Target, a STAS domain-containing protein: MTAEPMTAMLELPQLSGGRRRAAALVDAGHLPEDLSDASVTIDARQLLAGTESFADELVKILLLDRKAETLNVINVSDDFALFLEQAAKTHSVSRRLVVDRF

Starting nanobody binder (both chains numbered sequentially): QVQLVESGGGLVQAGGSLRLSCAASGAIDRIDFITWFRQAPGKEREFVAAVLLEDDSTTYLPSVKGRFTISRDNAKNTVYLQMSSLKPEDTAVYYCGGIDINSDPTTENVDYWGQGTQVTVSS

Computed backbone of the complex, before any changes:
């Protein structure tokens, strides 16, 4: 039986800050509440500035609350990549986070 | 309506320090980011730094990180940009901007602007 995992794509805004805006981004993506059979890709190509709280909330919502199998973040700067990696470590989900830096 | 007023610009020698102020008044509960931009002669306006008013999280243009620091005095509704180790390349008009909580948070969607304050760094 052929199975293709669900893949979803989100794009970060240029100023990605705050937990409220992180939740709004995910909601605007119209993603299922249960992502346990899915991989989520976040494209950070537009990002100029991101905050620790935004990164932490993104990881919490997608990997903890919605249980995405993998969170892939591409085109991300060193600074925001470190925030994501720290958030994943804090929530014990580092193995499900993949970061592809510029 | 929100009003933003910058102050604290001036002439400083390379290696020196300045502190800019952005005083906010009016319907300030409508904004969630205070931003700093700068524009050198003949160049496009460039993002410098931002603070999220909800939790004081900050972010900086990489070339100023470690040299510039945002702080706040909430009693005065004022955001400061402390600039140190200034270089001639930091010479610009510095603008304070505010992003409405309902606007997409992009550099093209800054909803409120101050008039700017000149910073000149001599070699």
């Amino acid at each position: 039986m052929t199975a293709e995992p669900m893949t979803a794509m989100l794009e970060l805004p240029q100023l990605s800050g705050g937990r409220r805006r992180a939740a709004a981004l995910v909601d605007a993506g119209h993603l299922p509440e249960d992502l346990s059979d899915a991989s989520v890709t976040i494209d950070a190509r537009q990002l100029l500035a991101g905050t620790e709280s935004f990164a932490d909330e993104l990881v919490k919502i997608l990997l903890l609350d919605r249980k995405a199998e993998t969170l892939n973040v591409i085109n991300v700067s060193d600074d925001f990549a470190l925030f994501l990696e720290q958030a994943a470590k804090t929530h014990s989900v580092s193995r499900r986070l993949v970061v592809d830096r510029f | 309506q929100v009003q933003l007023v910058e102050s604290g610009g001036g002439l400083v020698q390379a290696g020196g320090s300045l502190r800019l102020s952005c005083a906010a008044s009016g319907a300030i509960d409508r904004i969630d980011f205070i931003t700093w931009f700068r524009q050198a002669p003949g160049k496009e306006r460039e993002f410098v730094a931002a603070v999220l008013l909800e939790d004081d999280s900050t972010t900086y243009l990489p070339s100023v990180k470690g040299r510039f620091t945002i702080s706040r005095d909430n009693a005065k509704n004022t955001v400061y940009l402390q600039m140190s180790s200034l270089k001639p390349e930091d010479t610009a008009v510095y603008y304070c901007g505010g992003i409405d909580i309902n606007s997409d948070p992009t550099t093209e969607n800054v909803d409120y602007w101050g008039q700017g304050t000149q910073v000149t760094v001599s070699s």

Every structure and effect on binding described here is computed, not measured.

## Mutant 1: CDR3

Problem: With valine in place of Ile101, tyrosine in place of Asn102 and asparagine in place of Thr107, is the nanobody a stronger or weaker binder?

Solution: Stronger, by prediction, and it becomes the baseline, the design on which further substitutions are made and judged. Position 107 loses its hydrogen bonds to target Gln14, while 101 and 102 only graze the target. New packing elsewhere, including binder Phe47 against target Leu48, may explain the gain.

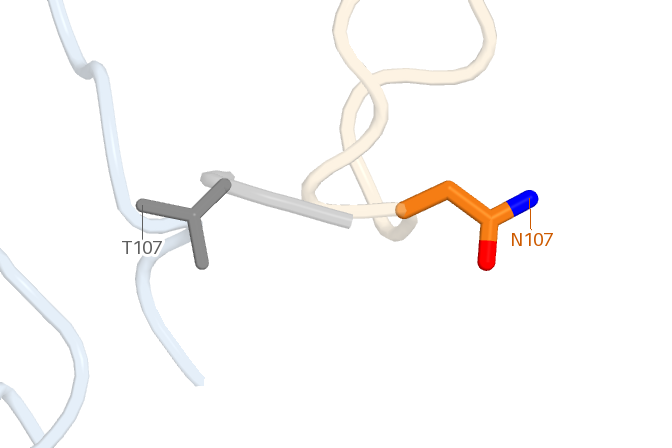
Asparagine in place of Thr107, with the old side chain gray, the new orange and target residues, where drawn, blue. These views use one predicted model apiece and draw its polar contacts as dashes; some don't hold up in repeat predictions, and the text doesn't count them.

## Mutant 2: CDR3

Problem: Determine whether binding rises with asparagine back in place of Tyr102.

Solution: No, predicted binding stays flat, and the baseline keeps tyrosine. Only a glancing contact with target Arg20 disappears, suggesting that the previous gain comes from Val101, Asn107 or both.

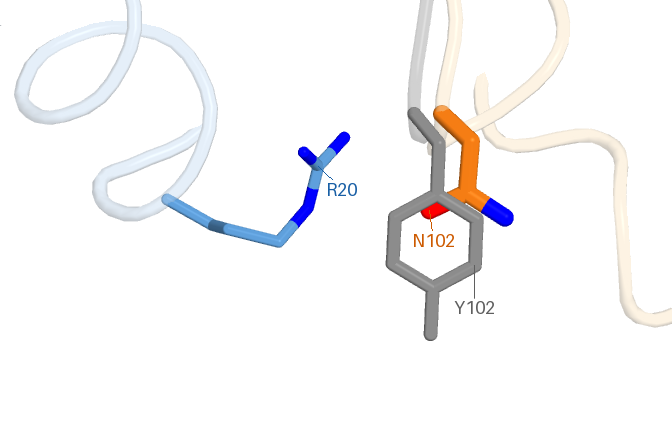
Asparagine in place of Tyr102, with target Arg20.

## Mutant 3: CDR1 and CDR3

Problem: Arginine in place of Asp32, tyrosine in place of Phe33 and aspartate in place of Val101: keep or toss?

Solution: Toss; predicted binding worsens greatly. Binder Asp32 forms a salt bridge with target Arg21, which an arginine might instead repel. The mutant cannot be placed reliably on the target, however, so its contacts are unknown.

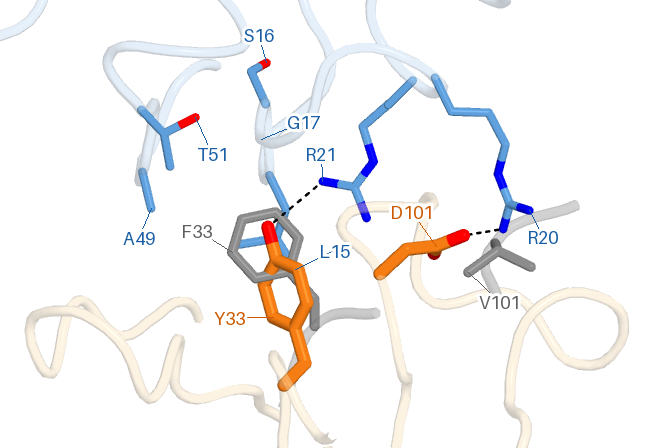
Tyrosine in place of Phe33 and aspartate in place of Val101, with target Leu15, Arg20 and Arg21.

## Mutant 4: CDR2 and CDR3

Problem: Would proline in place of Leu52 and glycine in place of Glu108 make binding weaker or stronger?

Solution: Stronger, the prediction says, and both join the baseline. Pro52 still rests on target Thr51 but leaves Gly17, and Gly108 only brushes target Gln14. Binder Asp32 gains packing on target Gly17 and Arg21 and a hydrogen bond to the Gly18 backbone, so the smaller residues may let CDR1 settle closer.

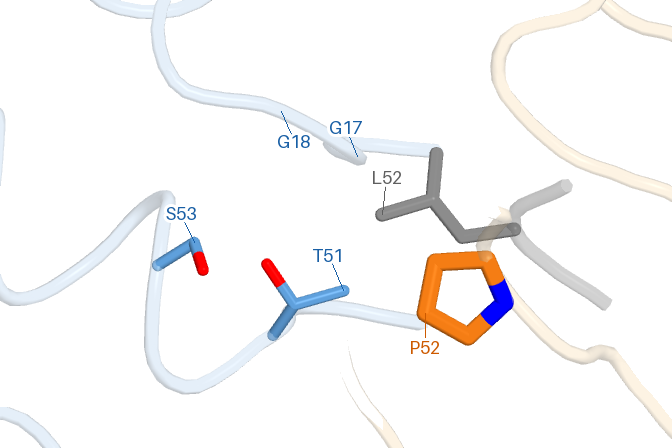
Proline in place of Leu52, with target Gly17, Gly18 and Thr51.

## Mutant 5: CDR3

Problem: Is the mutant with threonine in place of Asp100 a stronger or weaker binder than the baseline?

Solution: Much weaker, as modelled, so Asp100 stays. Its backbone hydrogen bond to target Arg21 survives the substitution, but binder Asp32 loses its hold on target Gly17 and Gly18. Aspartate may support the loop's shape or complement the target's nearby arginines.

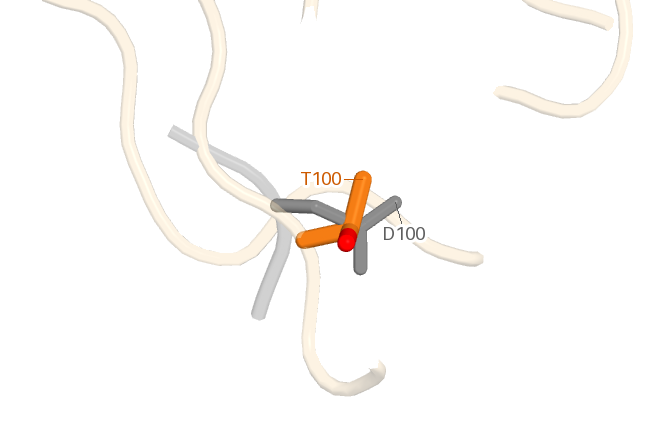
Threonine in place of Asp100.

## Mutant 6: CDR3

Problem: Determine whether binding rises with tyrosine in place of Val110.

Solution: No, predicted binding falls sharply, and Val110 stays. Tyrosine packs against target Leu15, which valine hardly reaches, but the binder's framework Phe47 loses target Leu15 and Ala49. The large ring probably crowds an existing fit.

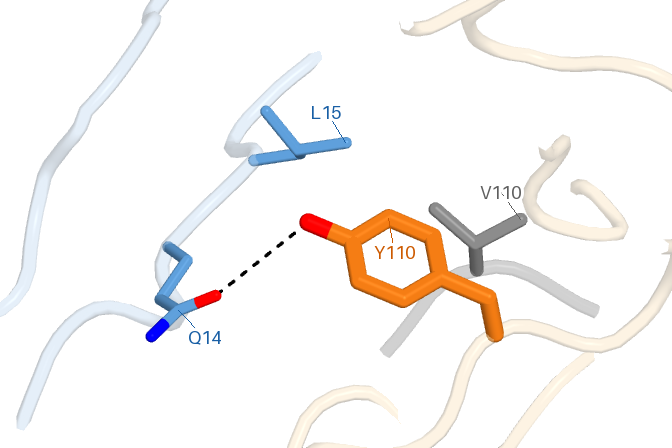
Tyrosine in place of Val110, with target Gln14 and Leu15.

## Mutant 7: CDR2 and CDR3

Problem: Threonine in place of Asp55, aspartate in place of Ser103 and isoleucine in place of Thr106: keep or toss?

Solution: Toss; computed binding is far worse. Position 55 loses its hydrogen bonds to target Ser53, 103 loses those to target Arg21, and 106 slips from target Leu25. Any of these losses could contribute.

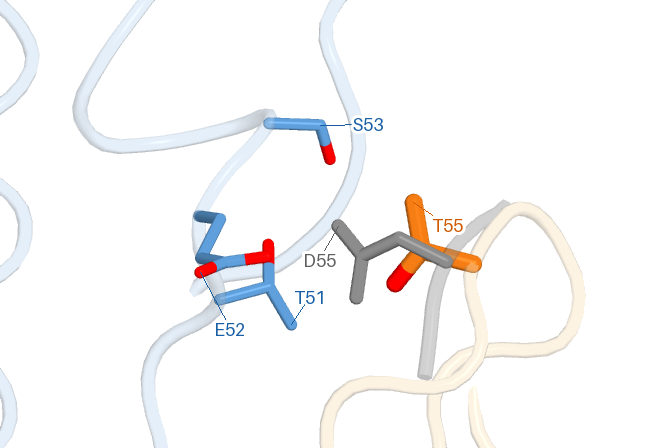
Threonine in place of Asp55, with target Thr51, Glu52 and Ser53.

## Mutant 8: CDR2 and CDR3

Problem: Would glutamine in place of Glu54, asparagine in place of Ser57 and glutamate in place of Ile99 make binding weaker or stronger?

Solution: Weaker, by prediction; the baseline stands. Glu99 adds a salt bridge to target Arg21, but Gln54 loses the one to target Arg19. Position 57 moves its hydrogen bond from the target backbone at Glu52 to Gly50. The new charge pair apparently cannot offset the losses.

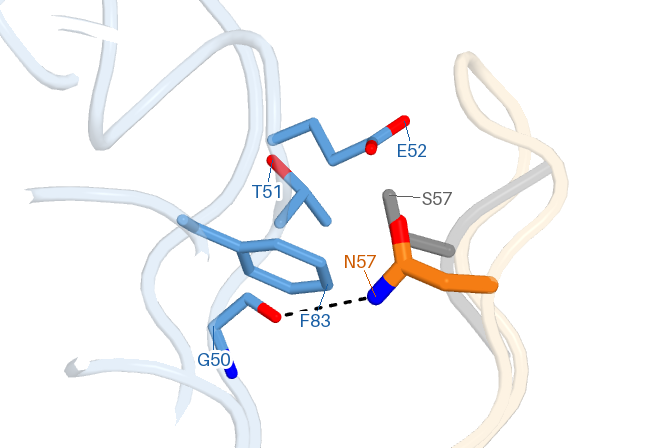
Asparagine in place of Ser57, with target Gly50, Glu52 and Phe83.

## Mutant 9: CDR2

Problem: With arginine in place of Pro52 and leucine in place of Glu54, is the binder stronger or weaker than the baseline?

Solution: Far weaker, as computed, so neither is kept. Arg52 gains a salt bridge to target Asp79 and packing on Phe83. Leucine, however, cannot reproduce glutamate's bonds to target Arg19, and binder Asp32 loses packing too, which together may outweigh those gains.

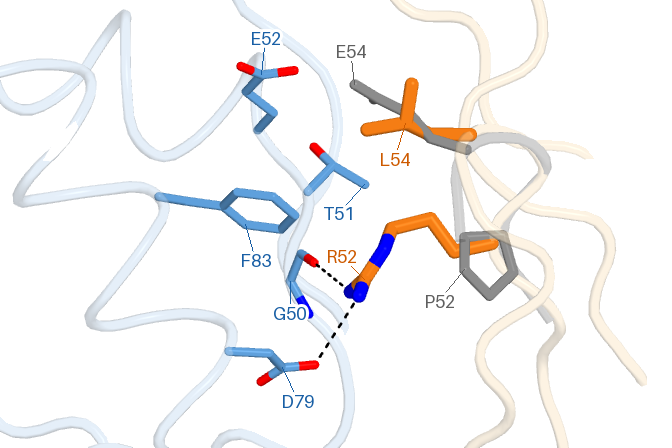
Arginine in place of Pro52 and leucine in place of Glu54, with target Glu52, Asp79 and Phe83.

## Mutant 10: CDR1 and CDR2

Problem: Determine whether binding rises with alanine in place of Asp32 and aspartate in place of Ser57.

Solution: No, it is predicted to fall steeply, and both are dropped. Ala32 forfeits the salt bridge to target Arg21 and the hydrogen bond to Gly18. Asp57 adds hydrogen bonds to target Ser53 but brings negative charge beside target Glu52, a likely penalty.

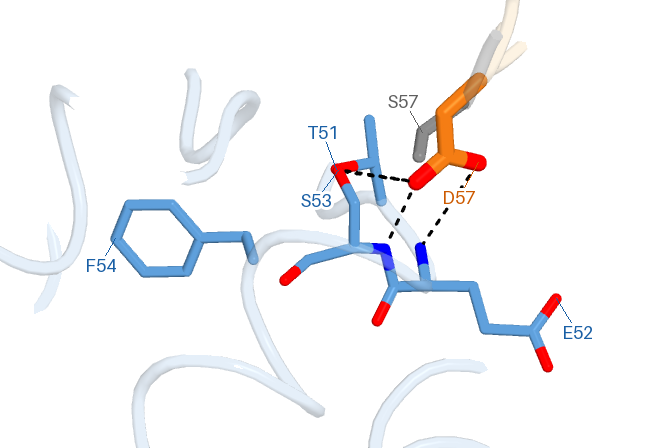
Aspartate in place of Ser57, with target Glu52 and Ser53.

## Mutant 11: CDR2 and CDR3

Problem: Lysine in place of Glu54, isoleucine in place of Val101 and lysine in place of Pro105: keep or toss?

Solution: Toss; modelled binding worsens greatly. Despite new backbone hydrogen bonds from 101 and 105, position 54 loses its salt bridge to target Arg19, and 105 its packing on target Ala24 and Leu25. Two added positive charges probably suit this arginine-rich helix poorly.

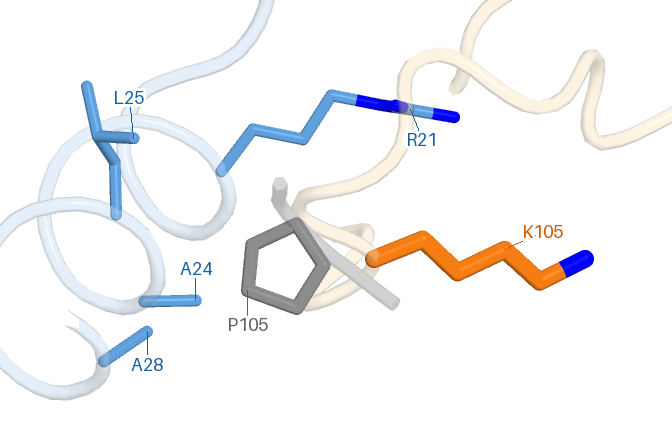
Lysine in place of Pro105, with target Arg21, Ala24 and Leu25.

## Mutant 12: CDR3

Problem: Would methionine in place of Thr106 make binding weaker or stronger?

Solution: Weaker, the prediction says, so Thr106 stays. Methionine reaches past target Leu25 to Ala28, but binder Asp32 and Ile99 stop packing against target Arg21. The longer side chain may nudge the binder off its central contacts.

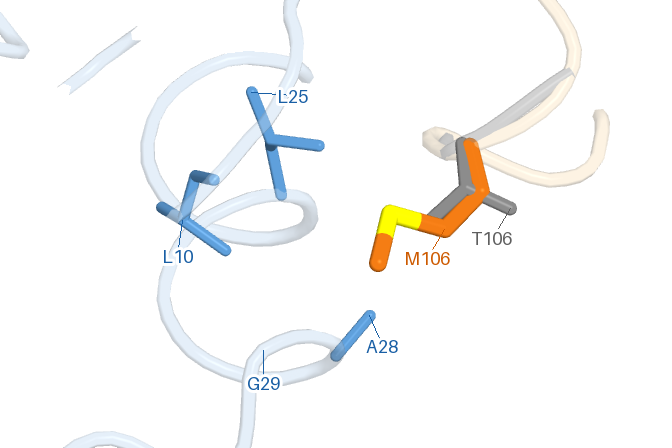
Methionine in place of Thr106, with target Leu25 and Ala28.

## Mutant 13: All three CDRs

Problem: With threonine in place of Asp32, proline in place of Ser57 and alanine in place of Asp100, is the binder stronger or weaker?

Solution: Much weaker, by prediction; none is kept. Thr32 loses the salt bridge to target Arg21, although Ala100 retains its backbone bond there. Pro57, unable to donate a hydrogen bond, lets go of the target's Glu52 backbone. Losing two negative charges probably hurts too.

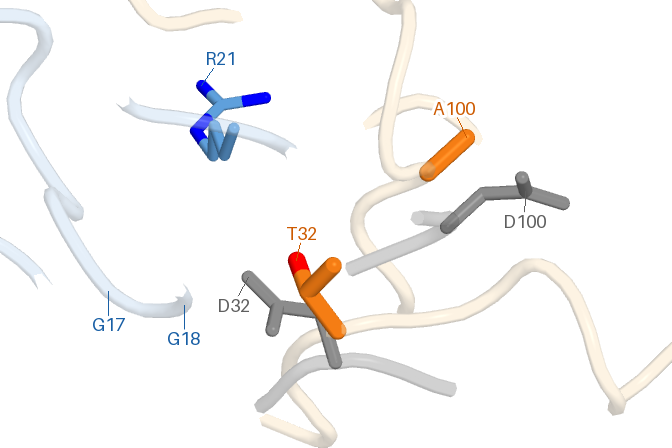
Threonine in place of Asp32 and alanine in place of Asp100, with target Gly17, Gly18 and Arg21.

## Mutant 14: CDR3

Problem: Determine whether binding rises with aspartate in place of Ser103, isoleucine in place of Pro105 and leucine in place of Thr106.

Solution: No, computed binding falls, and the baseline stands. Both new hydrophobic residues lie against the target helix at Ala24, but Asp103 loses serine's hydrogen bonds to target Arg21. As in mutant 7, an opposite charge does not guarantee a salt bridge.

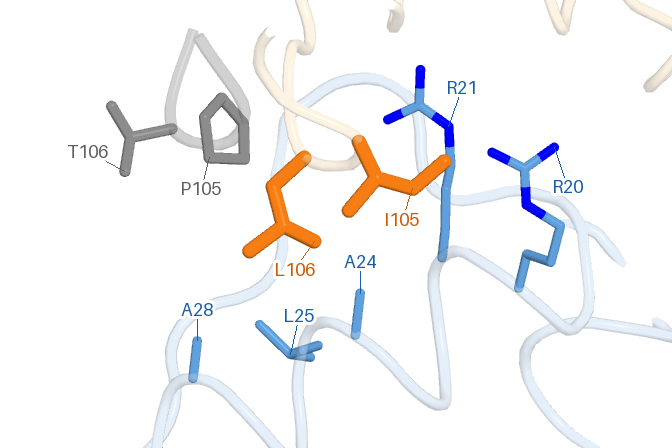
Isoleucine in place of Pro105 and leucine in place of Thr106, with target Arg20, Ala24 and Leu25.

## Mutant 15: CDR1

Problem: Serine in place of Phe33: keep or toss?

Solution: Keep; predicted binding improves, making this the baseline. Phenylalanine covers target Leu15 through Gly17, Ala49 and Thr51, whereas serine just skims Gly17. Yet binder Pro52 now reaches target Gly18, binder Ser57 bonds to the target's Ser53 backbone, and binder Glu54 switches its salt bridge from target Arg19 to Arg20. Removing the ring may let CDR2 seat better.

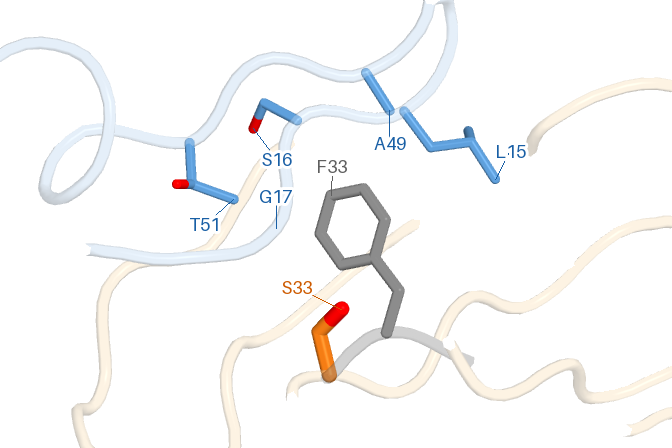
Serine in place of Phe33, with target Leu15, Gly17, Ala49 and Thr51.

## Mutant 16: CDR2 and CDR3

Problem: Would isoleucine in place of Glu54, proline in place of Ile99 and glutamate in place of Asp104 make binding weaker or stronger?

Solution: Far weaker, as modelled; all are dropped. Ile54 cannot form the salt bridge to target Arg20, while target Arg21 loses packing from 99 and a backbone hydrogen bond from 104. Loosening both arginines plausibly explains the fall.

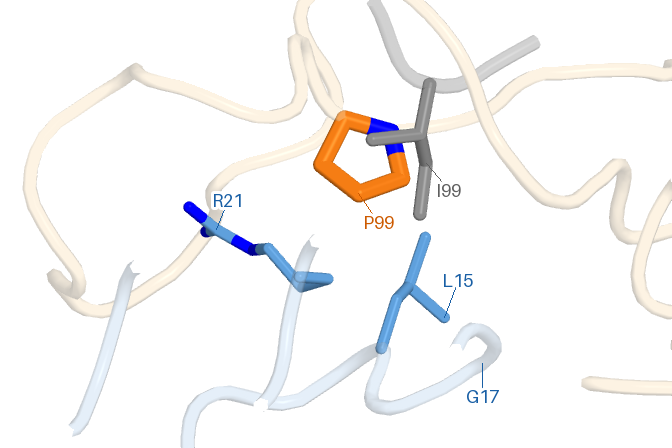
Proline in place of Ile99, with target Leu15, Gly17 and Arg21.

## Mutant 17: CDR2 and CDR3

Problem: With arginine in place of Ser57 and asparagine in place of Ser103, is the binder stronger or weaker than the baseline?

Solution: Much weaker, by prediction, so both serines stay. Arg57 trades hydrogen bonds to the target backbone for a salt bridge with target Glu52, but approaches the like-charged Arg19. Asn103 keeps only its backbone bond to target Arg21. Small hydroxyl side chains seem to fit better.

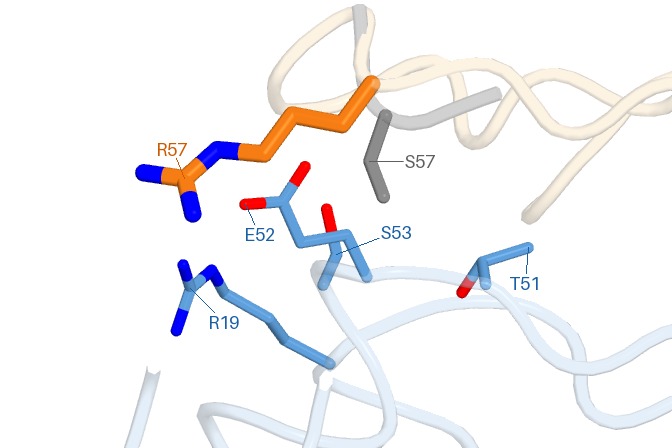
Arginine in place of Ser57, with target Arg19, Glu52 and Ser53.

## Mutant 18: CDR1 and CDR2

Problem: Determine whether binding rises with serine in place of Asp32 and aspartate in place of Glu54.

Solution: No, predicted binding drops sharply, and neither is kept. Ser32 loses the hydrogen bond to target Gly18. Asp54 retains the charge but not the salt bridge to target Arg20, probably because it is one carbon shorter.

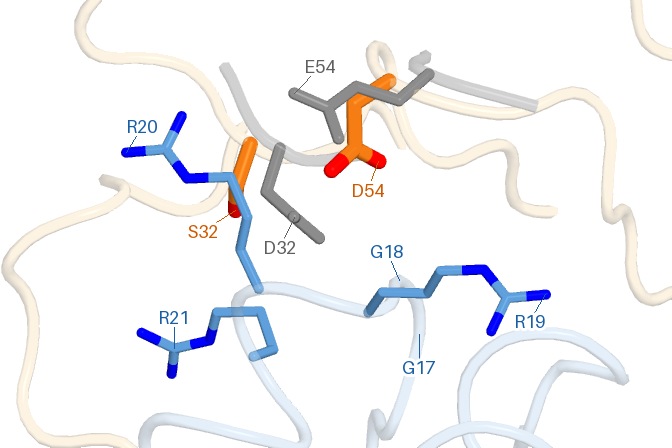
Serine in place of Asp32 and aspartate in place of Glu54, with target Gly18, Arg20 and Arg21.

## Mutant 19: CDR2 and CDR3

Problem: Valine in place of Pro52, glycine in place of Ile99 and threonine in place of Asp100: keep or toss?

Solution: Toss; computed binding worsens. Gly99 gives up packing on target Leu15 and Arg21, and Thr100 loses its backbone bond to that arginine. The binder shifts, with position 52 moving from target Gly18 and Thr51 to Leu15 and Arg21, perhaps filling the gap imperfectly.

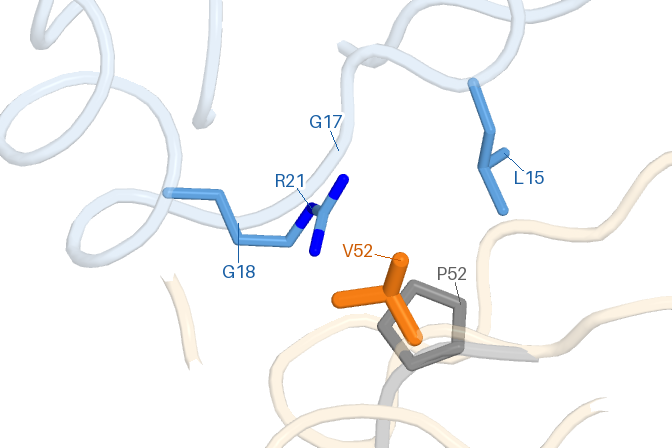
Valine in place of Pro52, with target Leu15, Gly18 and Arg21.

## What the predictions favor

The best design is mutant 15, predicted to bind far better than the start. It carries Ser33, Pro52, Val101, Tyr102, Asn107 and Gly108.

Final sequence: QVQLVESGGGLVQAGGSLRLSCAASGAIDRIDSITWFRQAPGKEREFVAAVPLEDDSTTYLPSVKGRFTISRDNAKNTVYLQMSSLKPEDTAVYYCGGIDVYSDPTNGNVDYWGQGTQVTVSS

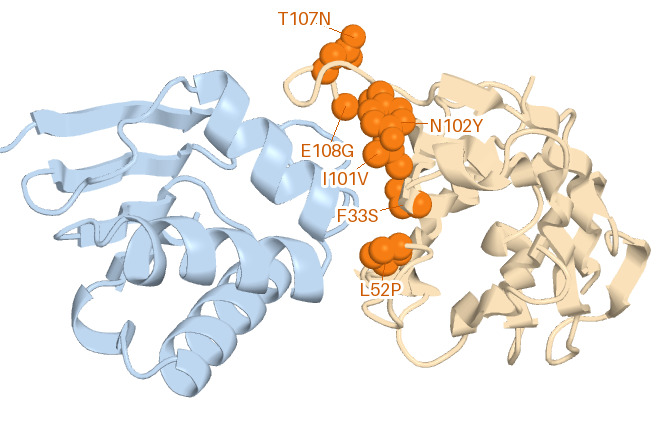
The final complex, with the target pale blue, the binder pale orange and substituted side chains as orange spheres.

The predictions favor a binder that surrounds target Arg21, using CDR3 backbone hydrogen bonds from 100, 101, 103 and 104, a small hydroxyl at 103 and hydrophobic Ile99. They favor acidic binder residues nearby: Asp32 for the target's Gly18 backbone, Glu54 with the reach for target Arg20, and Asp100. Of these acids, only Asp100 is tested alone.

Along the target's stretch from Leu48 to Ser53, the binder uses aromatic Phe47, compact Pro52 and short, polar Asp55, Ser57 and Thr59. Binder Pro105 rests on target Ala24 and Leu25, while framework Phe37 and Lys65 meet target Leu15 and Asp79, respectively.

The predictions prefer serine to phenylalanine at binder position 33, and they argue against extra bulk at 106 or 110, positive charge near the target's arginines, and new contacts that come at the cost of central ones.